# A minibinder against a Micrococcales SH3 domain-containing protein

A tryptophan, with its broad indole ring, is the most distinctive residue of this site on an SH3 domain-containing protein from Micrococcales. The site's strands also carry a phenylalanine, a cysteine, threonines and glycines, and its loops include several charged side chains.

Target sequence: MRAQLTADHEVPDRAPLTVRPGDPVTVGDRDTEWPAFVFITAVNGCGWVPARHVDIDGAAGIVRTGYDTTELAARAGDVVELVAEDVESGWSWCRDAAGREGWVPNRVLARD

Starting binder, a helical miniprotein of 89 residues: GETAREAVERVLKKFGLKRRAFNNVMMLANFAKQVADEAEDEEELLEKFLGKLAEKRVAVRFLSELYRERPEAVEEILRELVRWAMANR

Predicted structure:
């Protein structure tokens, strides 16, 4: 399925994080801008993942569902392939014409 | 109170840290908050905070990088997070 960006998506200058099922994590706060997301610290880095991907017990957690925090930079008017839509988080995993992949906010995507 | 995100934004601005440090400073803030209830004052909290950070390779790595780039600011950044964590526990 294809979509067109209705606004630019700029990617924050930060390292992406990949976590896999079974990874132990330290669990921090829920995000105020994106309430589906919780901050985690894994052995290899830290970042924001959907809370539903983590079995949370206080400040400890175990990853239930793998997640890659990579975001896809794109400009208004760009056409991307929607690989997977996550309605709950408000983001979609997209692929651009160059084959780059990453998350894009649903609010800046218009379906064909 | 002041959220962790707000405290981290303030620290980045106060110490001139790059946006790329956001998640790592957020990590530090979360660790400070986790041990805040165990401490009676800021000096005890700083001690417990440092102990917590020493257990985490990713935190030690970030602190080493920060020390290389901003050696004069490292202690002040950690103390700022301690003050925030005490005030918001």
């Amino acid at each position: 399925m294809r979509a067109q960006l209705t606004a630019d998506h700029e990617v924050p200058d930060r390292a992406p994080l990949t976590v896999r099922p079974g990874d132990p994590v330290t669990v921090g706060d829920r995000d105020t801008e994106w309430p589906a997301f919780v901050f985690i610290t894994a052995v290899n880095g830290c970042g924001w993942v959907p809370a539903r991907h983590v079995d949370i017990d206080g400040a400890a957690g175990i990853v239930r569902t793998g997640y890659d925090t990579t975001e896809l930079a794109a400009r208004a008017g760009d056409v991307v392939e929607l690989v997977a839509e996550d309605v709950e988080s408000g983001w979609s995993w997209c692929r651009d014409a160059a084959g780059r992949e990453g998350w894009v906010p649903n609010r800046v995507l218009a379906r064909d | 109170g002041e959220t962790a995100r707000e405290a981290v934004e303030r620290v980045l601005k106060k110490f001139g840290l790059k946006r790329r440090a956001f998640n790592n400073v957020m990590m530090l803030a979360n660790f400070a908050k986790q041990v805040a209830d165990e401490a009676e004052d800021e000096e005890e909290l700083l001690e417990k905070f440092l102990g917590k950070l020493a257990e985490k390779r990713v935190a030690v790595r970030f602190l080493s990088e920060l020390y290389r780039e901003r050696p004069e600011a490292v202690e002040e950044i950690l103390r700022e997070l301690v003050r925030w964590a005490m005030a918001n526990r």

All structures and changes in binding here are computed, not measured.

At the start, the binder meets the target mainly through helix 2, with further contacts from R5 on helix 1 and V58 on helix 4. Each step makes replacements in the template, the best design so far, and is judged against it.

## Step 1: R5M + N23G

Binder R5 forms a salt bridge with target D31. Binder N23, on helix 2, rests against target F39 and hydrogen-bonds to target W48. For R5M + N23G, the model expects binding to fall sharply.

The variant has no reliable placement on the target. Methionine removes a charge, while glycine removes a side chain and tends to loosen helices, so either could be responsible. The starting design remains the template.

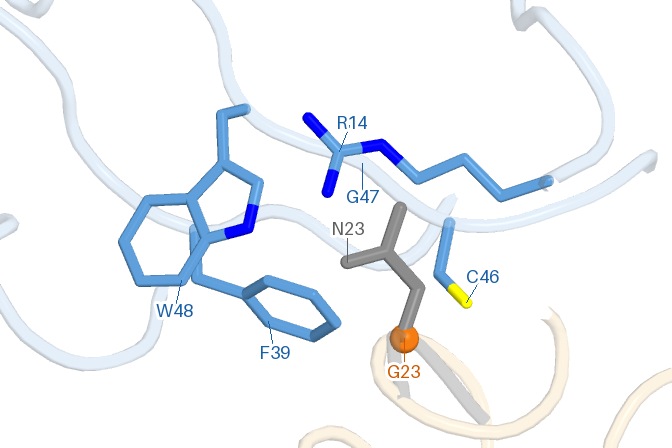
N23G is overlaid on the earlier pose near target F39 and W48, with the old side chain gray, the new one orange and target residues blue. Only one of the repeated predictions is pictured each time, with dashes for its possible hydrogen bonds; only those that persist from model to model count as bonds in the text.

## Step 2: F31L

The ring of binder F31, on helix 2, lies across target strand residues T26 and T41. The predicted consequence of F31L is much weaker binding.

Leucine only grazes target T26. Binder K56 gains a hydrogen bond to that threonine and binder V58 meets target N44, without making up the loss. Hydrophobicity alone seems insufficient, since spanning the threonines probably takes the reach of a flat ring. The template stays.

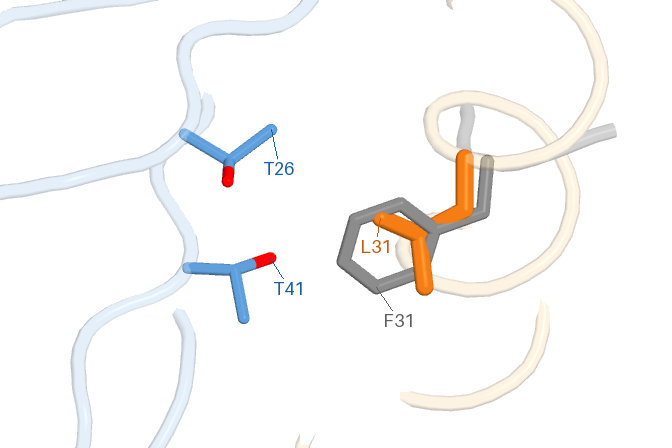
F31L is shown beside target T26 and T41.

## Step 3: M27W

Binder M27, on helix 2, nestles among target F39, T41 and C46. Relative to the template, M27W is predicted to be highly detrimental to binding.

No dependable bound arrangement emerges. A flexible methionine can bend to fit between these strand residues, whereas a rigid indole is probably too bulky. The replacement is dropped.

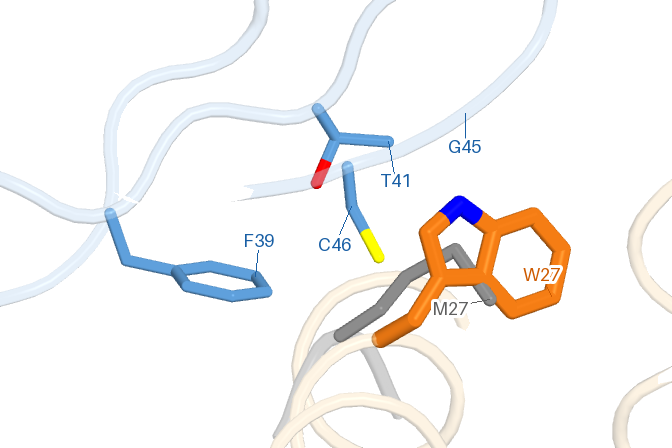
M27W is shown with target F39, T41, G45 and C46.

## Step 4: F31V

This replacement puts a short, branched side chain where binder F31 covers target T26 and T41. With F31V in place, the binder is expected to underperform the template by a wide margin.

Valine makes no lasting target contact. Binder N30 loses its hydrogen bond to the target D29 backbone, although binder N23 now touches target R14. Valine is likely too short to reach the threonines, and it is also a poor helix former. The template keeps F31.

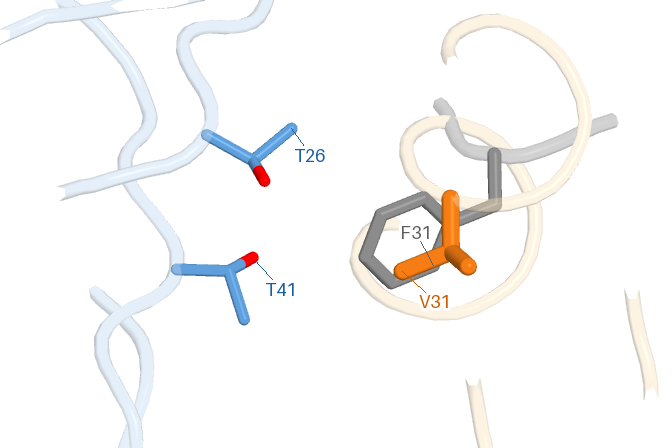
F31V is shown beside target T26 and T41.

## Step 5: R20M + M26S

On helix 2, binder R20 lies against target D13 and forms a salt bridge with it, while binder M26 presses on target F39 and W48. Under R20M + M26S, computed binding deteriorates greatly versus the template.

Binder M20 still touches target D13 but cannot pair with its charge, and binder S26 reaches only target F39. Binder N23 loses its hold on target F39 and W48. New contacts elsewhere, including a salt bridge from binder R5 to target E33, do not compensate. Lost charge pairing and poorer aromatic coverage are both plausible causes, and neither replacement is kept.

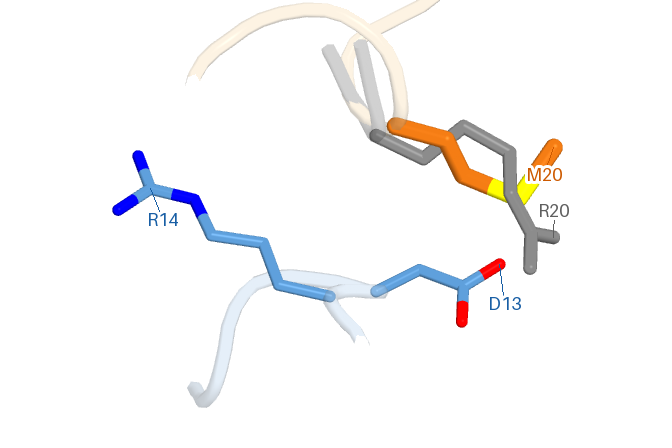
R20M is shown near target D13 and R14.

## Step 6: N24Y + F31L

Binder N24, on helix 2, only brushes target C46, and binder F31 covers target T26 and T41. The modelled interaction between the target and the N24Y + F31L variant suffers.

Tyrosine settles against target C46, while leucine again just skims target T26. The contacts gained in step 2 recur, and binder N30 lets go of target G28 and D29. The setback is milder than with F31L alone, which suggests that tyrosine offsets some of the damage. The template is unchanged.

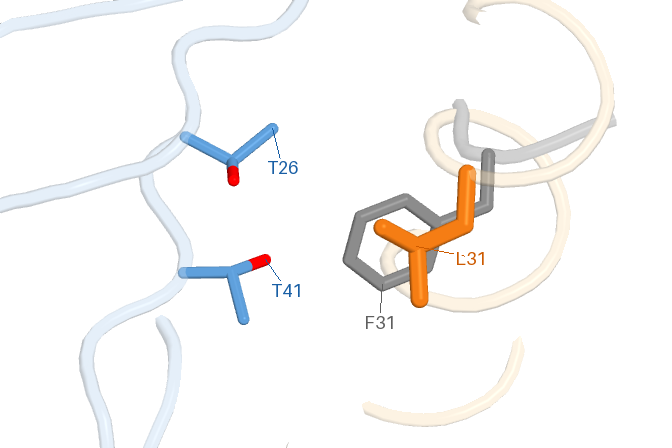
F31L, from the paired replacement, is shown with target T26 and T41.

## Step 7: M26A

Binder M26, which lies over target F39 and W48, is trimmed to a methyl group. For M26A, the model expects binding to drop steeply.

The variant cannot be placed with confidence. Alanine suits helices well, so the likelier problem is the loss of a long nonpolar side chain against the aromatic rings. The template keeps M26.

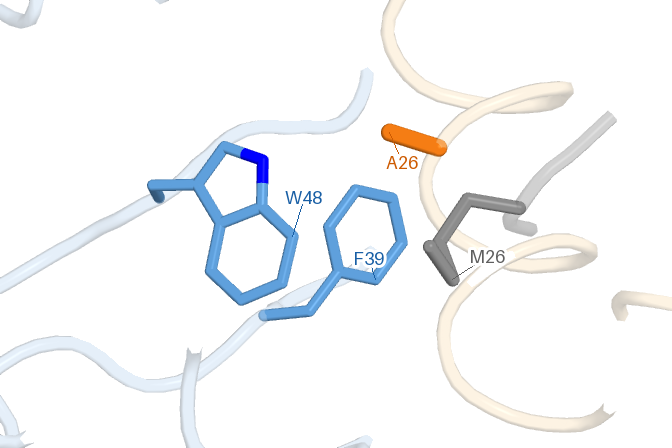
M26A is shown with target F39 and W48.

## Step 8: F31Q

A polar amide takes the place of the binder ring that covers target T26 and T41. The consequence of F31Q is that predicted binding worsens.

Glutamine finds no stable partner on the target. However, binder Q34 gains a hydrogen bond to the target V27 backbone, and binder K56 bonds to target T26. These may cushion the loss, but glutamine, like leucine and valine, fails to reproduce the ring's packing. It is not carried forward.

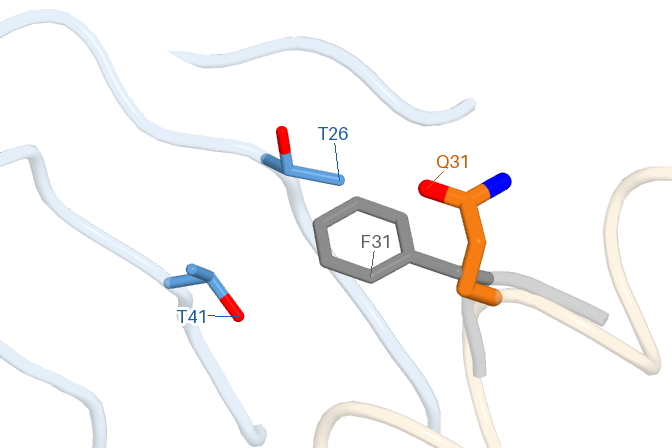
F31Q is shown beside target T26 and T41.

## Step 9: F22V

Binder F22, on helix 2, makes only glancing contact with target W48. Relative to the template, F22V is predicted to be beneficial for binding.

Valine itself merely brushes target R14. Elsewhere, hydrogen bonds form from binder Q34 to the target V27 backbone and from binder K56 to target T26, while the bond from binder N23 to target W48 disappears. The benefit looks indirect, perhaps because removing a bulky ring lets the helix seat differently. The F22V variant becomes the template.

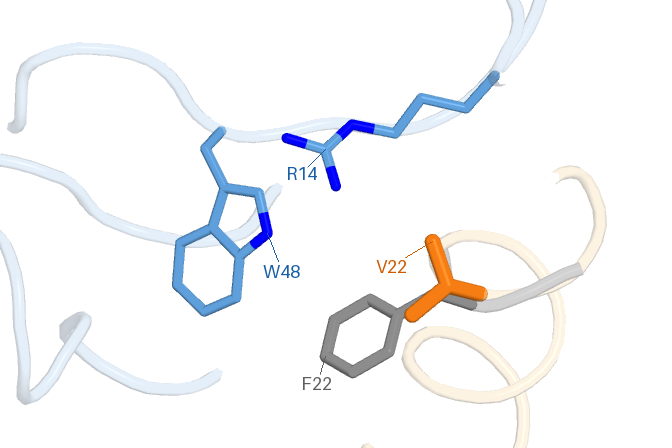
F22V is shown near target R14 and W48.

## Step 10: K33D

In the new template, binder K33 on helix 2 forms a salt bridge with target D29. With K33D in place, the binder is predicted to fall far short of the template.

Aspartate has no persistent target contact. The hydrogen bond changes of step 9 reverse, and binder R20 loses a backbone hydrogen bond with target D13. An acid facing target D29 probably turns attraction into repulsion and disturbs the helix along its length. The template keeps K33.

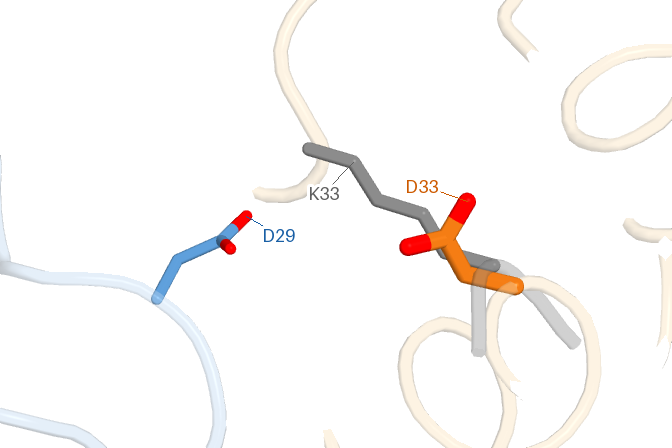
K33D is shown with target D29.

## Step 11: K56R

Binder K56 sits in a loop and hydrogen-bonds to target T26. With K56R, modelled binding deteriorates versus the template.

Arginine keeps that bond and adds another to the target T41 backbone. Binder N23 regains its bond to target W48, but binder Q34 loses its bond to target V27. The contacts do not clearly explain the decline, though they show that an added hydrogen bond need not help. The template stays.

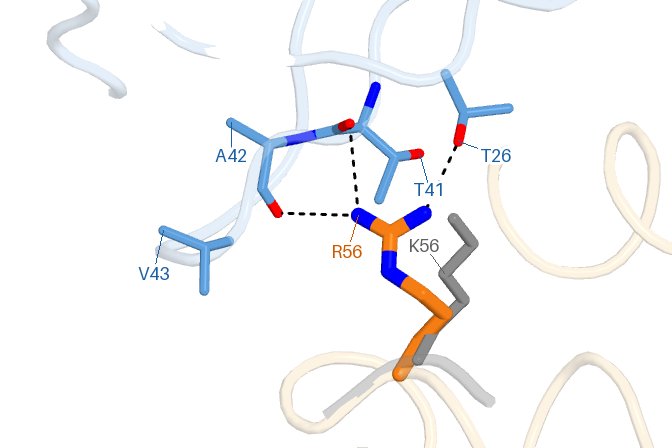
K56R is shown with target T26, T41, A42 and V43.

## Step 12: R20L + K56N

Binder R20 rests on target D13, with their backbones hydrogen-bonded, and binder K56 bonds to target T26. The computed interaction between the target and the R20L + K56N variant suffers badly.

Leucine only skims target D13 and R14, and asparagine hardly reaches target T41 and A42. Binder N30 and Q34 lose their bonds to the target backbone, although binder V58 gains contact with target N44. Both variants lacking binder R20 fare poorly, hinting that it matters, but neither isolates it. The pair is dropped.

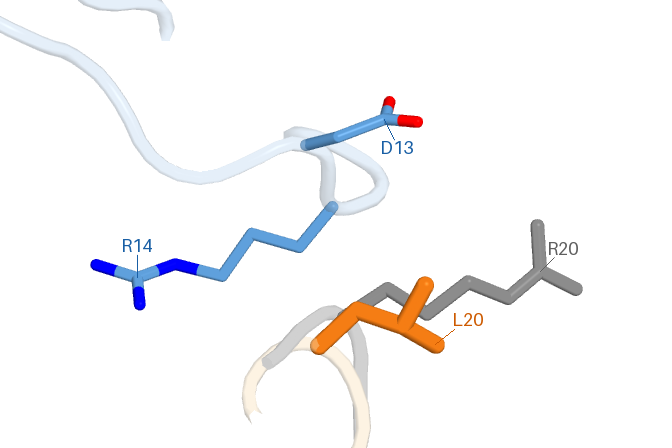
R20L is shown near target D13 and R14.

## Step 13: M26N

Binder M26, against target F39 and W48, is exchanged for a shorter, polar residue. For M26N, the model expects binding to fall a long way.

No trustworthy bound structure results. Together with alanine and the serine-containing pair, this suggests that the aromatic patch needs both length and nonpolar surface from its partner. The template is unchanged.

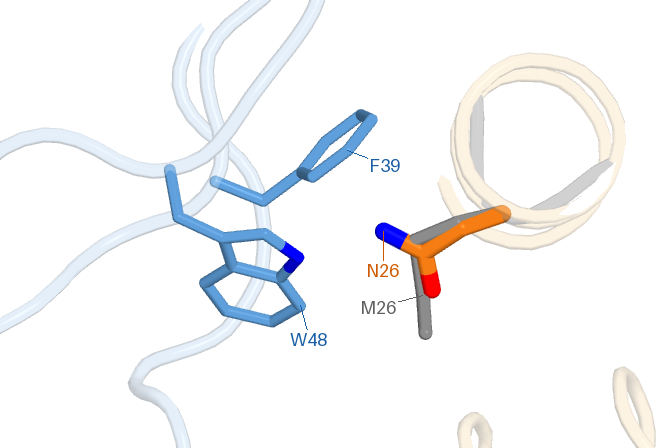
M26N is overlaid on the earlier pose beside target F39 and W48.

## Step 14: R5K

Binder R5, on helix 1, pairs with target loop residue D31. The consequence of R5K is that predicted binding improves.

Lysine preserves the salt bridge, and binder M26 now also contacts target D29. The slimmer cation may allow a closer fit while still satisfying the acid. R5K joins F22V in the template.

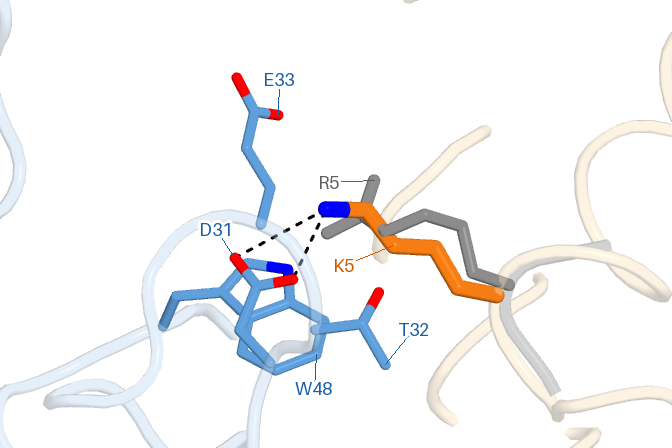
R5K is shown with target D31, T32, E33 and W48.

## Step 15: R57E

Binder R57, on helix 4, has no sustained contact with the target. Relative to the template, R57E is predicted to be roughly neutral for binding.

Glutamate does not engage the target either. Unlike K33D, this charge reversal breaks no salt bridge to the target, which probably explains the tolerance. The template keeps R57.

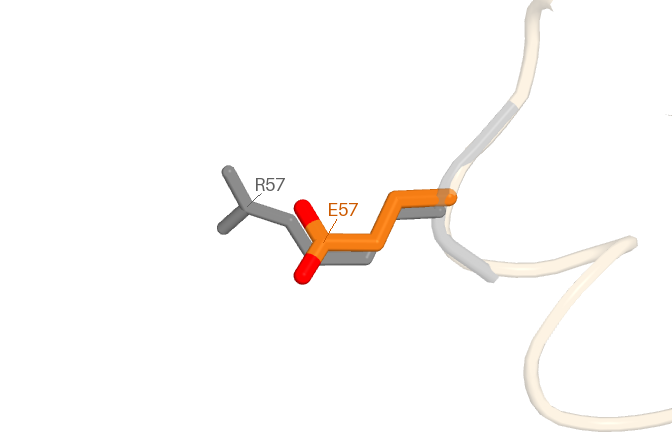
R57E is shown with no target residue close enough to draw.

## Step 16: N24Y + K56T

Binder N24 lightly touches target C46, and in this template binder K56 only grazes target T26. With N24Y + K56T in place, the binder is expected to outperform the template.

Tyrosine lies against target C46, while threonine just brushes target T41. Added ring packing is a plausible reason and agrees with step 6, but the replacements are not separated here, so the credit belongs to the pair. Both are kept.

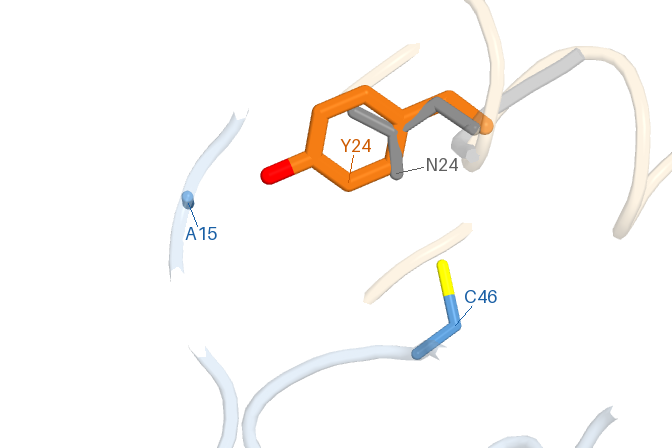
N24Y is shown near target A15 and C46.

## The final design

The best design carries R5K + F22V + N24Y + K56T. Its predicted binding is far better than that of the start, and its interface is modelled with confidence.

Final sequence: GETAKEAVERVLKKFGLKRRAVNYVMMLANFAKQVADEAEDEEELLEKFLGKLAETRVAVRFLSELYRERPEAVEEILRELVRWAMANR

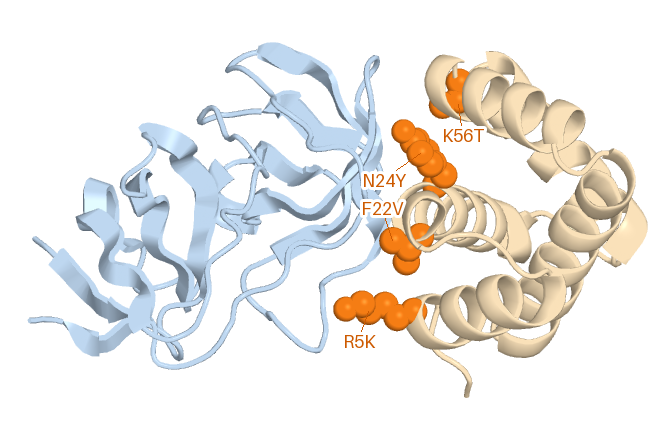
The whole final complex shows the target in pale blue, the binder in pale orange and side chains that differ from the start as orange spheres.

## What this target wants

The predictions favor a helix that lays well-fitted nonpolar side chains across the target's strands. Binder M26 supplies a long, flexible chain over target F39 and W48, and binder M27 fits among target F39, T41 and C46. Binder F31 spans target T26 and T41 with its ring. A tyrosine at binder position 24 appears to extend this surface against target C46.

Around that core, the favored design meets acids with positive charges: binder K5, R20 and K33 pair with target D31, D13 and D29, respectively. Lysine is preferred to arginine at position 5, while the evidence for R20 comes only from paired replacements. The amides of binder N30 and Q34 hydrogen-bond to the target backbone at D29 and V27. At the margins, valine is favored over phenylalanine at binder position 22, threonine is accommodated at 56, and 57 accepts either charge.

The predictions argue against short or polar residues at binder position 26, tryptophan at 27, loss of the ring at 31, an acid at 33 and arginine at 56. Extra hydrogen bonds at the edge do not make up for lost packing in the center.